# Antibody replacements on the surface of a cupin protein

The antibody covers a patch of strands and loops on a bacterial cupin domain-containing protein, a surface that mixes nonpolar side chains, exposed backbone and a few charges. Every structure and binding effect described here is inferred by computation, and none has been observed.

Target sequence: MPLLHATDHQSFDIPGTRFTGLAAPSRGASETATWRLNVQPGTAGTPHRVTREEIFVALSGTAQATLNGEVLDIPAGDTLIVPASSTFALANPYDAPFEAIAIFPVGGEFVVGDAAPFTLPWAR

Starting antibody Fv: VH: EVQLVQSGPELKKPGASVKVSCKASGYTFTSAALNWVRQAPGQGLEWMGWIIVNSGKTTYADDFKGRFVFSLDTSVSTAYLQISSLKAEDTAVYYCERHSFDGNWGQGTLVTVSS VL: DIQVTQSPSSLSASVGDRVTITCITSTDIETKFNWYQQKPGKVPKLLISGASILLPGVPSRFSGSGSGTDFTLTISSLQPEDVATYYCLQFKSVPLTFGQGTKVEIK

Predicted complex (target, then binder):
């Protein structure tokens, strides 16, 4: 079924962040995964490397990204392109929640430290 | 690599004060909140509270309102826990922990209070 | 404050046994729930976040399940290096609350 209803989305909670799976292989997407993220004030980013290009479309609030060592803000309305093989972390040091849509190719993986690459549950 | 390095063990007498440091590296210090967690000898983990580094805003669990003060020196990427009017029951290991998915913990600081 | 009741307080099992540890919360916390391992003399280590998300580098014999008020940590085949005290944590609301811990030992 190509139309995915909002009532059927699955959310995943980690400290300070809720991810809501939108499109993913488990829901019929073959090439592109998407999810919504809500990042609460004070949430630290986890430094990681992406194996494929990741795109963030900011909807509300402001996040602080660290991309290949460069610190930059992503206010609502902006779009961030995280190139493949980049080192990346996304945090919210500010006083309002940050909301965005993330877009990532199916099969893309995340690498934290020296651990084996893995896919995120909300992108499966 | 994200690291939290805490100051060394402290031996104190009742009524004294102690200041435990937690120096952060490997990330933008102002981007995160830090938790403080206590573990008395042979006991479980106890959340003391947290500090949002960017704003300096603190939240304390009820048992830690008063003698326990969280503070920061952002110029050296360091958070502090100060405990005043030390009591014997303050003897514990004190941990700082980054508020994040990867759950980075400091190595802990043993504070011993004895006459 | 959200109460977290962890059981059992201790257990002893043989290498290869399946071990389960349970935490029950006083109110619905969705999946805002973590599991920690603390080996003797070591700092706590996050094993599972969001009730079921295994952190990178954690052995696949560990798994977590549950949502709402009932949460379970499972070790499918206990190993000698799994001797530790395990703690759960709710992070839906402040004050954050740990379970009292479960000490796991080998027979």
């Amino acid at each position: 079924m190509p139309l995915l209803h909002a009532t059927d989305h699955q959310s995943f909670d980690i400290p300070g962040t809720r991810f809501t799976g939108l499109a993913a292989p488990s829901r019929g997407a073959s090439e592109t995964a998407t999810w919504r993220l809500n990042v609460q004030p004070g949430t630290a980013g986890t430094p990681h490397r992406v194996t494929r290009e990741e795109i963030f479309v900011a909807l509300s609030g402001t996040a602080q990204a660290t991309l290949n060592g460069e610190v930059l803000d992503i206010p609502a309305g902006d779009t961030l392109i995280v190139p493949a093989s980049s080192t990346f972390a996304l945090a919210n040091p500010y006083d309002a929640p940050f909301e965005a849509i993330a877009i990532f190719p199916v099969g893309g993986e995340f690498v934290v430290g020296d651990a084996a690459p893995f896919t995120l549950p909300w992108a499966r | 690599e994200v690291q939290l390095v805490q100051s060394g063990p402290e031996l104190k007498k009742p009524g004294a004060s102690v200041k435990v440091s937690c120096k952060a590296s490997g990330y933008t210090f102002t981007s995160a909140a830090l938790n403080w967690v206590r573990q008395a000898p042979g006991q479980g983990l106890e959340w003391m509270g947290w500090i949002i580094v960017n704003s300096g805003k603190t939240t304390y669990a009820d048992d830690f309102k008063g003698r326990f003060v969280f503070s920061l020196d952002t110029s050296v990427s360091t958070a502090y826990l100060q405990i005043s009017s030390l009591k014997a029951e303050d003897t514990a290991v004190y941990y700082c922990e980054r508020h994040s998915f990867d759950g980075n913990w400091g190595q802990g600081t043993l504070v011993t209070v004895s006459s | 404050d959200i109460q977290v009741t962890q059981s059992p307080s201790s257990l002893s099992a043989s290498v290869g046994d399946r071990v389960t540890i349970t935490c029950i919360t006083s109110t619905d916390i969705e999946t805002k729930f973590n599991w920690y391992q603390q080996k003797p003399g070591k700092v706590p280590k996050l094993l599972i976040s969001g009730a079921s998300i295994l952190l990178p580098g954690v052995p696949s014999r560990f798994s977590g399940s549950g949502s709402g008020t009932d949460f379970t940590l499972t070790i499918s085949s206990l190993q000698p290096e799994d001797v530790a005290t395990y703690y759960c944590l709710q992070f839906k609301s402040v004050p954050l609350t740990f379970g009292q811990g479960t000490k796991v030992e080998i027979k």

Numbering runs sequentially along each chain. Antibody residues are labelled heavy-chain or light-chain, and all other numbered residues are the target's. Each variant is built on and compared with the working design, the best so far.

## Heavy-chain H99L

Q: Heavy-chain His99, in CDR-H3, rests against Pro15 and shares a backbone hydrogen bond with Ala44. What does leucine do here?

A: The variant ranks better and becomes the working design. Leucine keeps the Pro15 contact, though the hydrogen bond disappears. A nonpolar side chain probably suits the proline ring better.

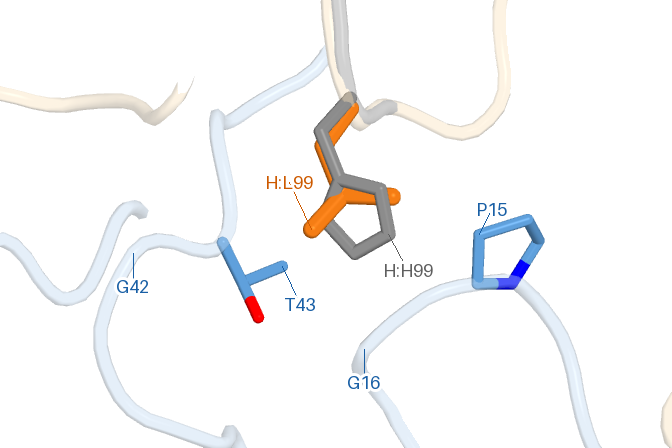
Heavy-chain H99L near Pro15, Gly42 and Thr43, with the old side chain gray, the new one orange and target residues blue. Throughout, dashed lines are the polar contacts of just the one model drawn; the text goes by what most predictions agree on, which may be fewer bonds.

## Heavy-chain T28I + I52K

Q: Heavy-chain Thr28, in CDR-H1, grazes Gln64, Thr66 and Val71, while heavy-chain Ile52, in CDR-H2, has no lasting contact in the working design. How do isoleucine and lysine fare, respectively?

A: The modelled interaction gets stronger, and both replacements are kept. Isoleucine settles against Val71, and lysine brushes Pro41. The nonpolar pairing may help, but neither replacement is tested alone.

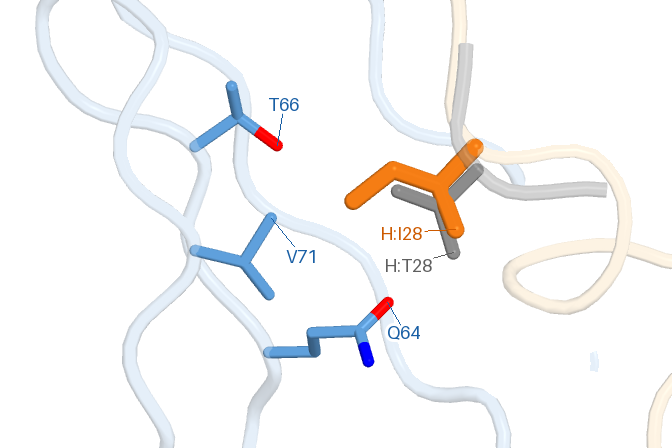
Heavy-chain T28I beside Gln64, Thr66 and Val71.

## Light-chain P56W

Q: Light-chain Pro56, in CDR-L2, lies against Phe118. What happens with tryptophan?

A: The ranking hardly moves, so proline stays. Tryptophan reaches Thr46, Phe110, Val112 and Ala115 as well as Phe118, yet this broader contact brings no predicted gain.

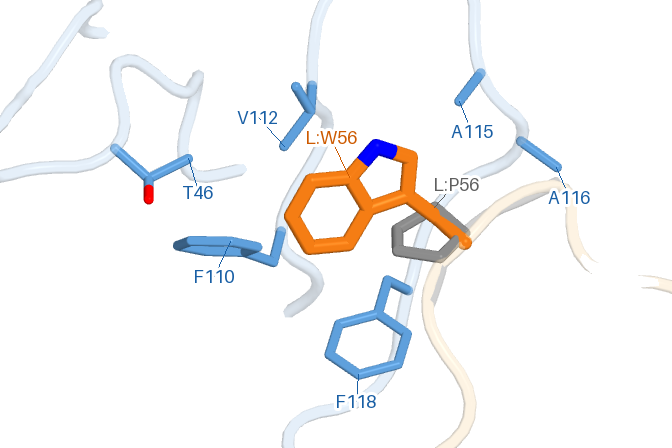
Light-chain P56W among Thr46, Phe110, Val112, Ala115 and Phe118.

## Heavy-chain F101Q

Q: Heavy-chain Phe101, in CDR-H3, sits against Ile14 and Phe118. How does glutamine compare?

A: It is predicted to destabilize the complex severely and is dropped. Glutamine touches Ile14 and Gly45 but loses Phe118. A polar amide is probably a poor substitute for an aromatic ring between these hydrophobic groups.

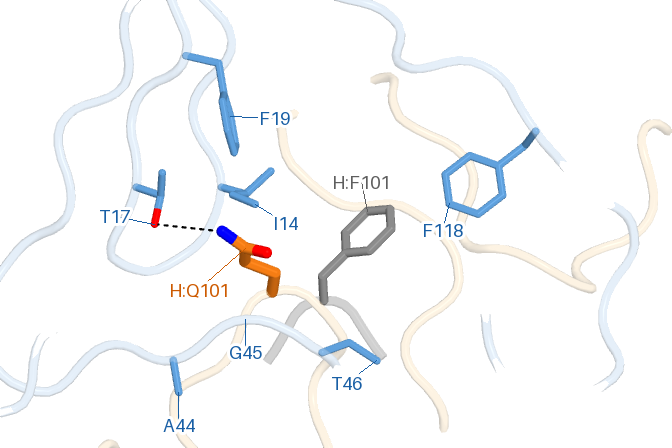
Heavy-chain F101Q near Ile14, Gly45 and Phe118.

## Heavy-chain S31T + S100N

Q: Heavy-chain Ser31, in CDR-H1, skims Gly42, Thr43, Gln64 and Ala91 through Pro93. Heavy-chain Ser100, in CDR-H3, skims Ala44 and Thr46. What follows from threonine and asparagine, respectively?

A: The variant ranks far worse, and both serines remain. Each new residue touches Ala44 and hydrogen-bonds to its backbone, and threonine also meets Ala91 and Pro93. However, heavy-chain Asn54 loses its packing against Pro93. The added bulk may shift the fit, though neither replacement can be blamed individually.

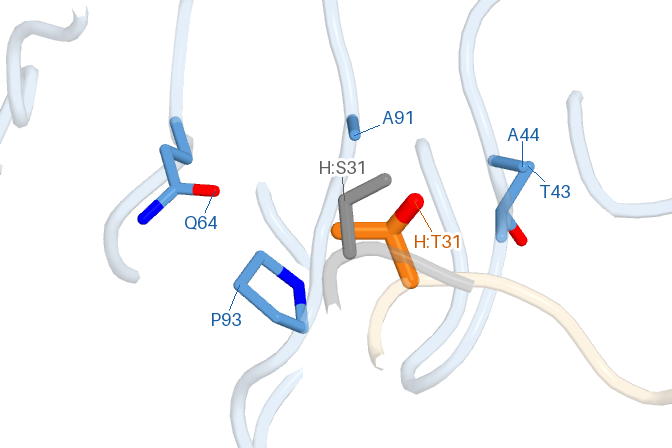
Heavy-chain S31T near Ala44, Ala91 and Pro93.

## Heavy-chain S100L

Q: What if heavy-chain Ser100, with its faint contacts to Ala44 and Thr46, alone becomes leucine?

A: The modelled interaction gets weaker, so serine is retained. Leucine finds no stable partner, and heavy-chain Phe101 loses Phe118. A larger side chain here may disturb how the loop sits.

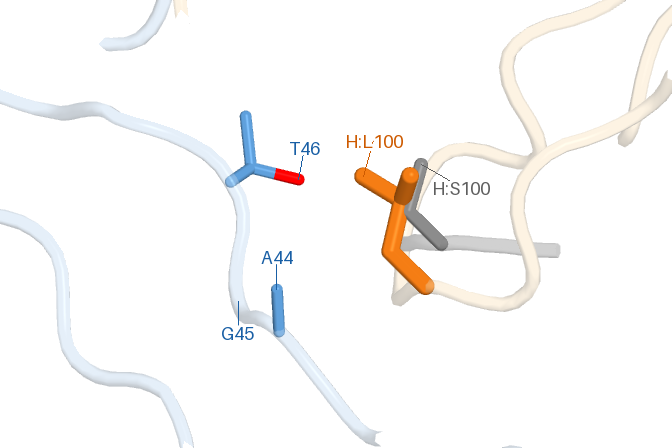
Heavy-chain S100L beside Ala44, Gly45 and Thr46.

## Light-chain S49R

Q: Light-chain Ser49, a framework residue, lightly touches Asp13, Ile14 and Pro15. What is the effect of arginine?

A: This variant ranks much worse and is set aside. Arginine presses against Ile14 without forming a salt bridge to Asp13, which probably leaves a bulky, unpaired charge on a nonpolar surface.

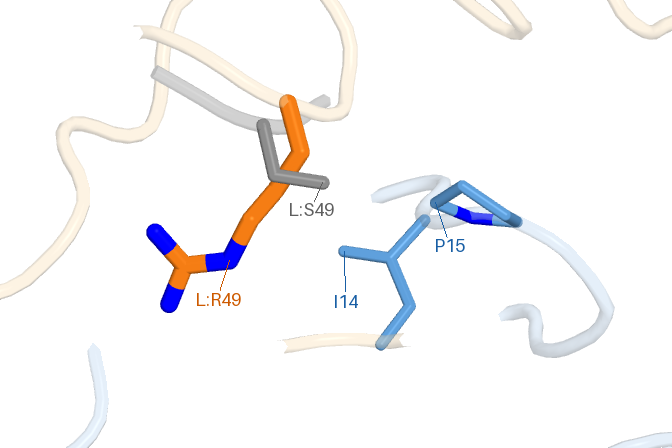
Light-chain S49R next to Ile14 and Pro15.

## Heavy-chain G26S + light-chain F91L

Q: Heavy-chain Gly26, in CDR-H1, just reaches Pro47, and light-chain Phe91, in CDR-L3, covers Asp13, Ile14 and Pro15. How do serine and leucine perform in their respective places?

A: The pair ranks far worse, and neither is kept. The predicted binding arrangement is too uncertain to read contacts from. Losing the aromatic cover is a plausible cause, but so is losing glycine's flexibility.

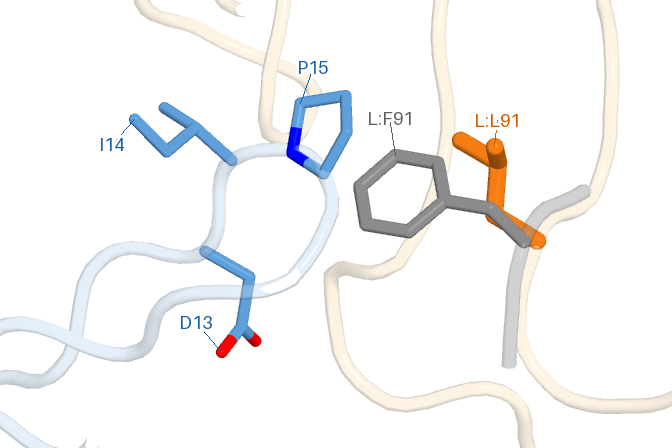
Light-chain F91L by Asp13, Ile14 and Pro15.

## Heavy-chain R98H

Q: Heavy-chain Arg98, in CDR-H3, lies along Ala44 and hydrogen-bonds to the Gly45 backbone. What does histidine change?

A: The modelled interaction gets much weaker, and arginine stays. Histidine still touches Ala44 but loses the hydrogen bond, probably because it lacks arginine's reach.

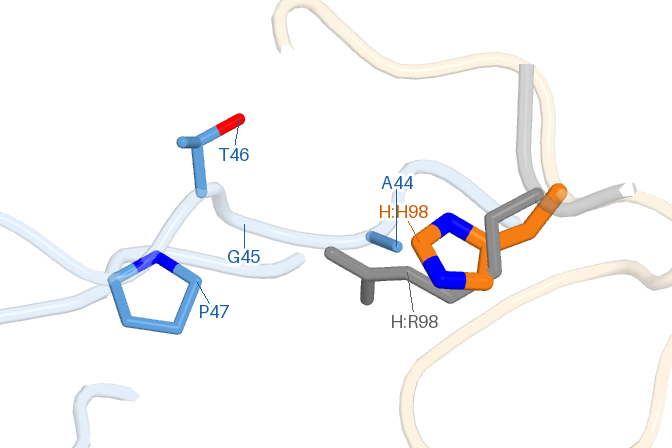
Heavy-chain R98H beside Ala44, Gly45, Thr46 and Pro47.

## Heavy-chain S31G

Q: Heavy-chain Ser31 makes glancing contacts around Gly42, Gln64 and Pro93. What happens when glycine removes its side chain?

A: The replacement is predicted to destabilize the complex and is discarded. Glycine gains a backbone hydrogen bond with Ala44, so the contacts offer no clear explanation. The loop may become too flexible.

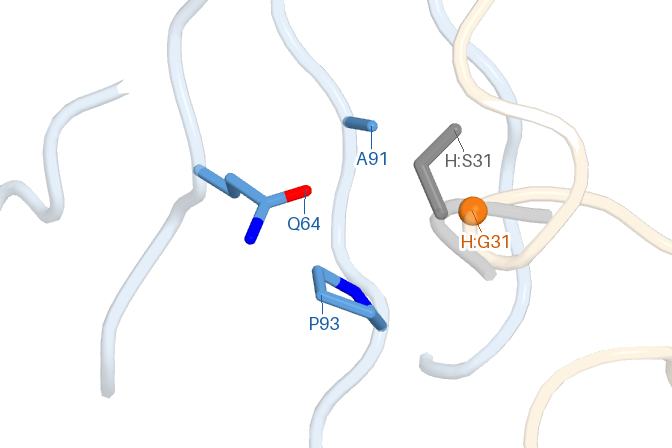
Heavy-chain S31G near Gln64, Ala91 and Pro93.

## Light-chain T31R

Q: Light-chain Thr31, in CDR-L1, hydrogen-bonds to Asp13. How does a positively charged arginine fare?

A: It ranks about the same, leaving the working design unchanged. Arginine only grazes Asp13 and forms no salt bridge. The lost hydrogen bond appears dispensable.

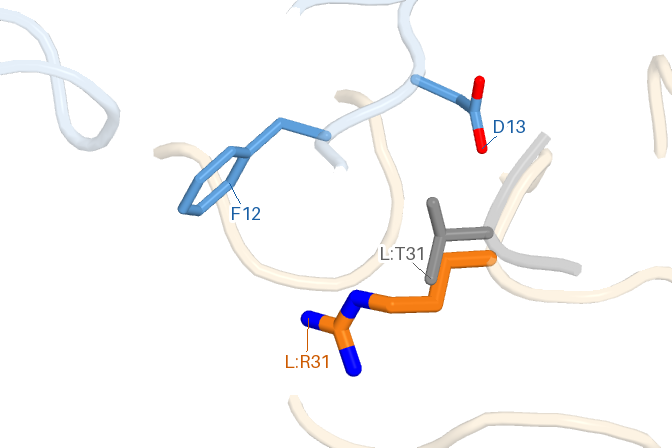
Light-chain T31R beside Phe12 and Asp13.

## Heavy-chain N54Y

Q: Heavy-chain Asn54, in CDR-H2, touches Pro93 and hydrogen-bonds to its backbone. What comes of tyrosine?

A: Tyrosine is predicted to stabilize the complex and joins the working design. It gives up the hydrogen bond but lies across both Pro93 and Tyr94. Covering more of this loop probably outweighs the loss.

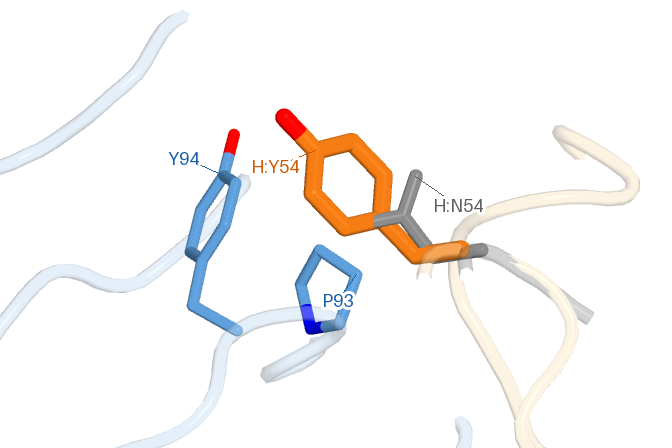
Heavy-chain N54Y by Pro93 and Tyr94.

## Heavy-chain Y54F

Q: Heavy-chain Tyr54 rests on Pro93 and Tyr94. What if phenylalanine takes its place?

A: The modelled interaction is essentially unchanged, and tyrosine is kept. Phenylalanine covers the same residues, suggesting that the hydroxyl contributes little.

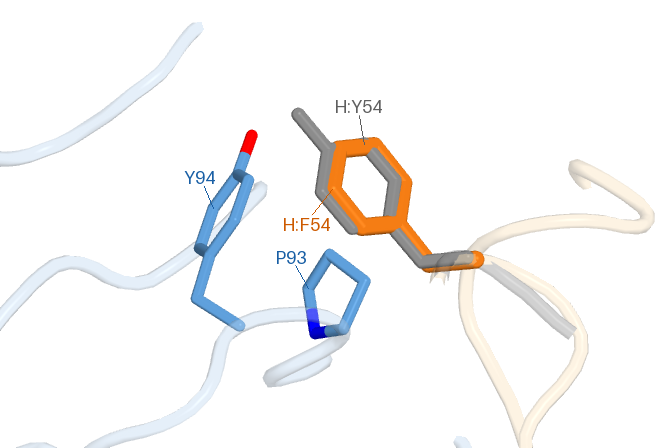
Heavy-chain Y54F by Pro93 and Tyr94.

## Light-chain K32E

Q: Light-chain Lys32, in CDR-L1, rests against Asp13 and forms a salt bridge with it, while lying near the like-charged Arg18. What does reversing its charge do?

A: The variant ranks level with the working design, which keeps lysine. Glutamate bridges to Arg18 and still touches Asp13, now a like charge. Either residue meets both attraction and repulsion, which may explain the tie.

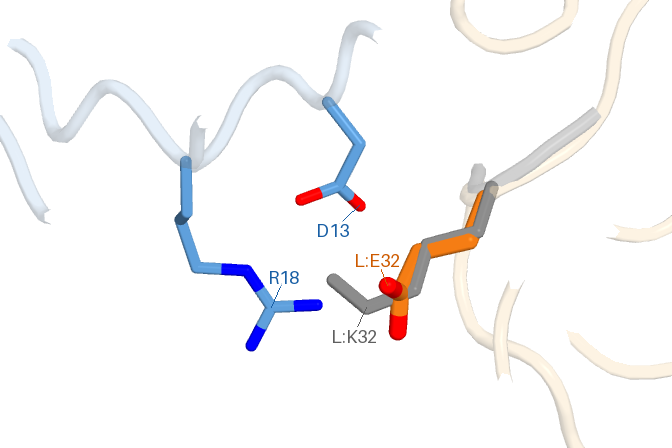
Light-chain K32E near Asp13 and Arg18.

## Heavy-chain Y54R

Q: How does arginine compare with heavy-chain Tyr54, whose ring covers Pro93 and Tyr94?

A: The two rank similarly, so tyrosine remains. Arginine keeps both contacts and adds a salt bridge to Asp95, with no predicted benefit. Reaching across the loop seems to matter more than aromaticity or charge.

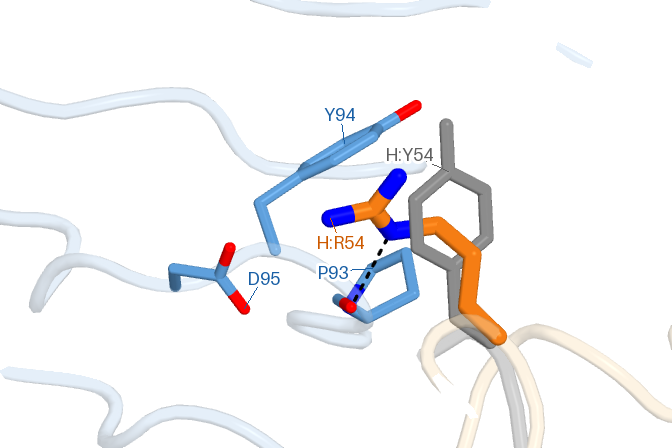
Heavy-chain Y54R near Pro93, Tyr94 and Asp95.

## Light-chain G50L

Q: Light-chain Gly50, in CDR-L2, shares a backbone hydrogen bond with Asp13. What results from leucine?

A: The variant ranks far worse and is not adopted. No reliable binding arrangement emerges. With the backbones so close, there is probably no room for leucine's side chain.

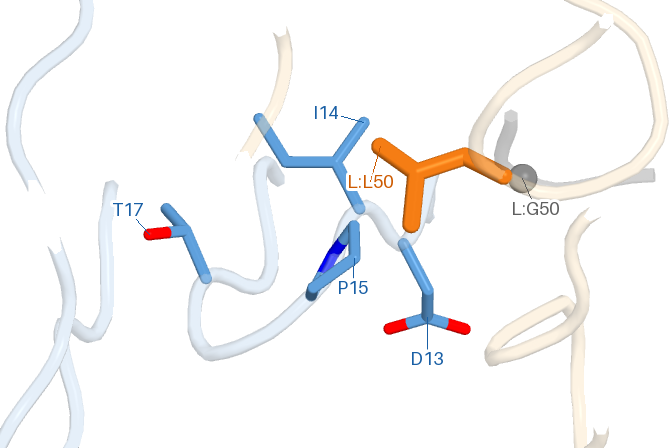
Light-chain G50L laid onto the earlier design's pose, near Asp13, Ile14, Pro15 and Thr17.

## Light-chain L96F

Q: Light-chain Leu96, in CDR-L3, makes no consistent contact with the target. What does phenylalanine do?

A: The ranking holds steady, and leucine stays. Phenylalanine finds no lasting contact either, which probably explains the lack of effect.

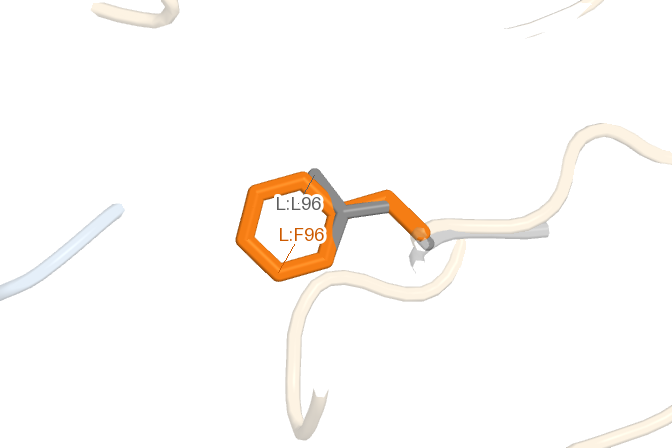
Light-chain L96F, with no target residue close enough to be drawn.

## The final design

The best design carries heavy-chain T28I + I52K + N54Y + H99L and the original light chain. It ranks far better than the start, and its interface is predicted with confidence.

Final sequence: VH: EVQLVQSGPELKKPGASVKVSCKASGYIFTSAALNWVRQAPGQGLEWMGWIKVYSGKTTYADDFKGRFVFSLDTSVSTAYLQISSLKAEDTAVYYCERLSFDGNWGQGTLVTVSS VL: DIQVTQSPSSLSASVGDRVTITCITSTDIETKFNWYQQKPGKVPKLLISGASILLPGVPSRFSGSGSGTDFTLTISSLQPEDVATYYCLQFKSVPLTFGQGTKVEIK

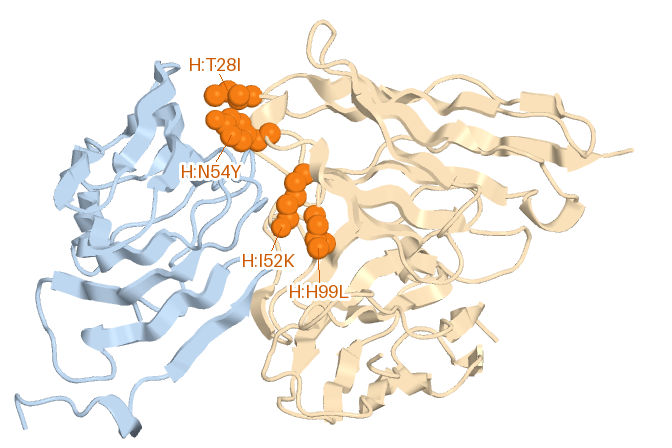
The whole final complex, with the target pale blue, the binder pale orange and side chains that differ from the start as orange spheres.

## What this target wants from a binder

The predictions favor nonpolar cover for Ile14 and Pro15, supplied by heavy-chain Phe101, heavy-chain Leu99 and light-chain Phe91, although the last is changed only in a pair. They also favor a long hydrogen-bond donor, heavy-chain Arg98, reaching the Gly45 backbone. Heavy-chain position 54 does best with a large side chain spanning Pro93 and Tyr94, whether tyrosine, phenylalanine or arginine. Heavy-chain Ile28 against Val71 may help, but its effect cannot be separated from that of heavy-chain Lys52.

Where the fit appears close, the predictions favor keeping the small residues: light-chain Gly50, light-chain Ser49, heavy-chain Ser100 and heavy-chain Ser31, which does better than glycine. They argue against adding bulk at the first three and against placing polar or charged groups on Ile14. The charge changes around Asp13 and Arg18, the salt bridge to Asp95 and the larger ring near Phe118 bring no computed gain.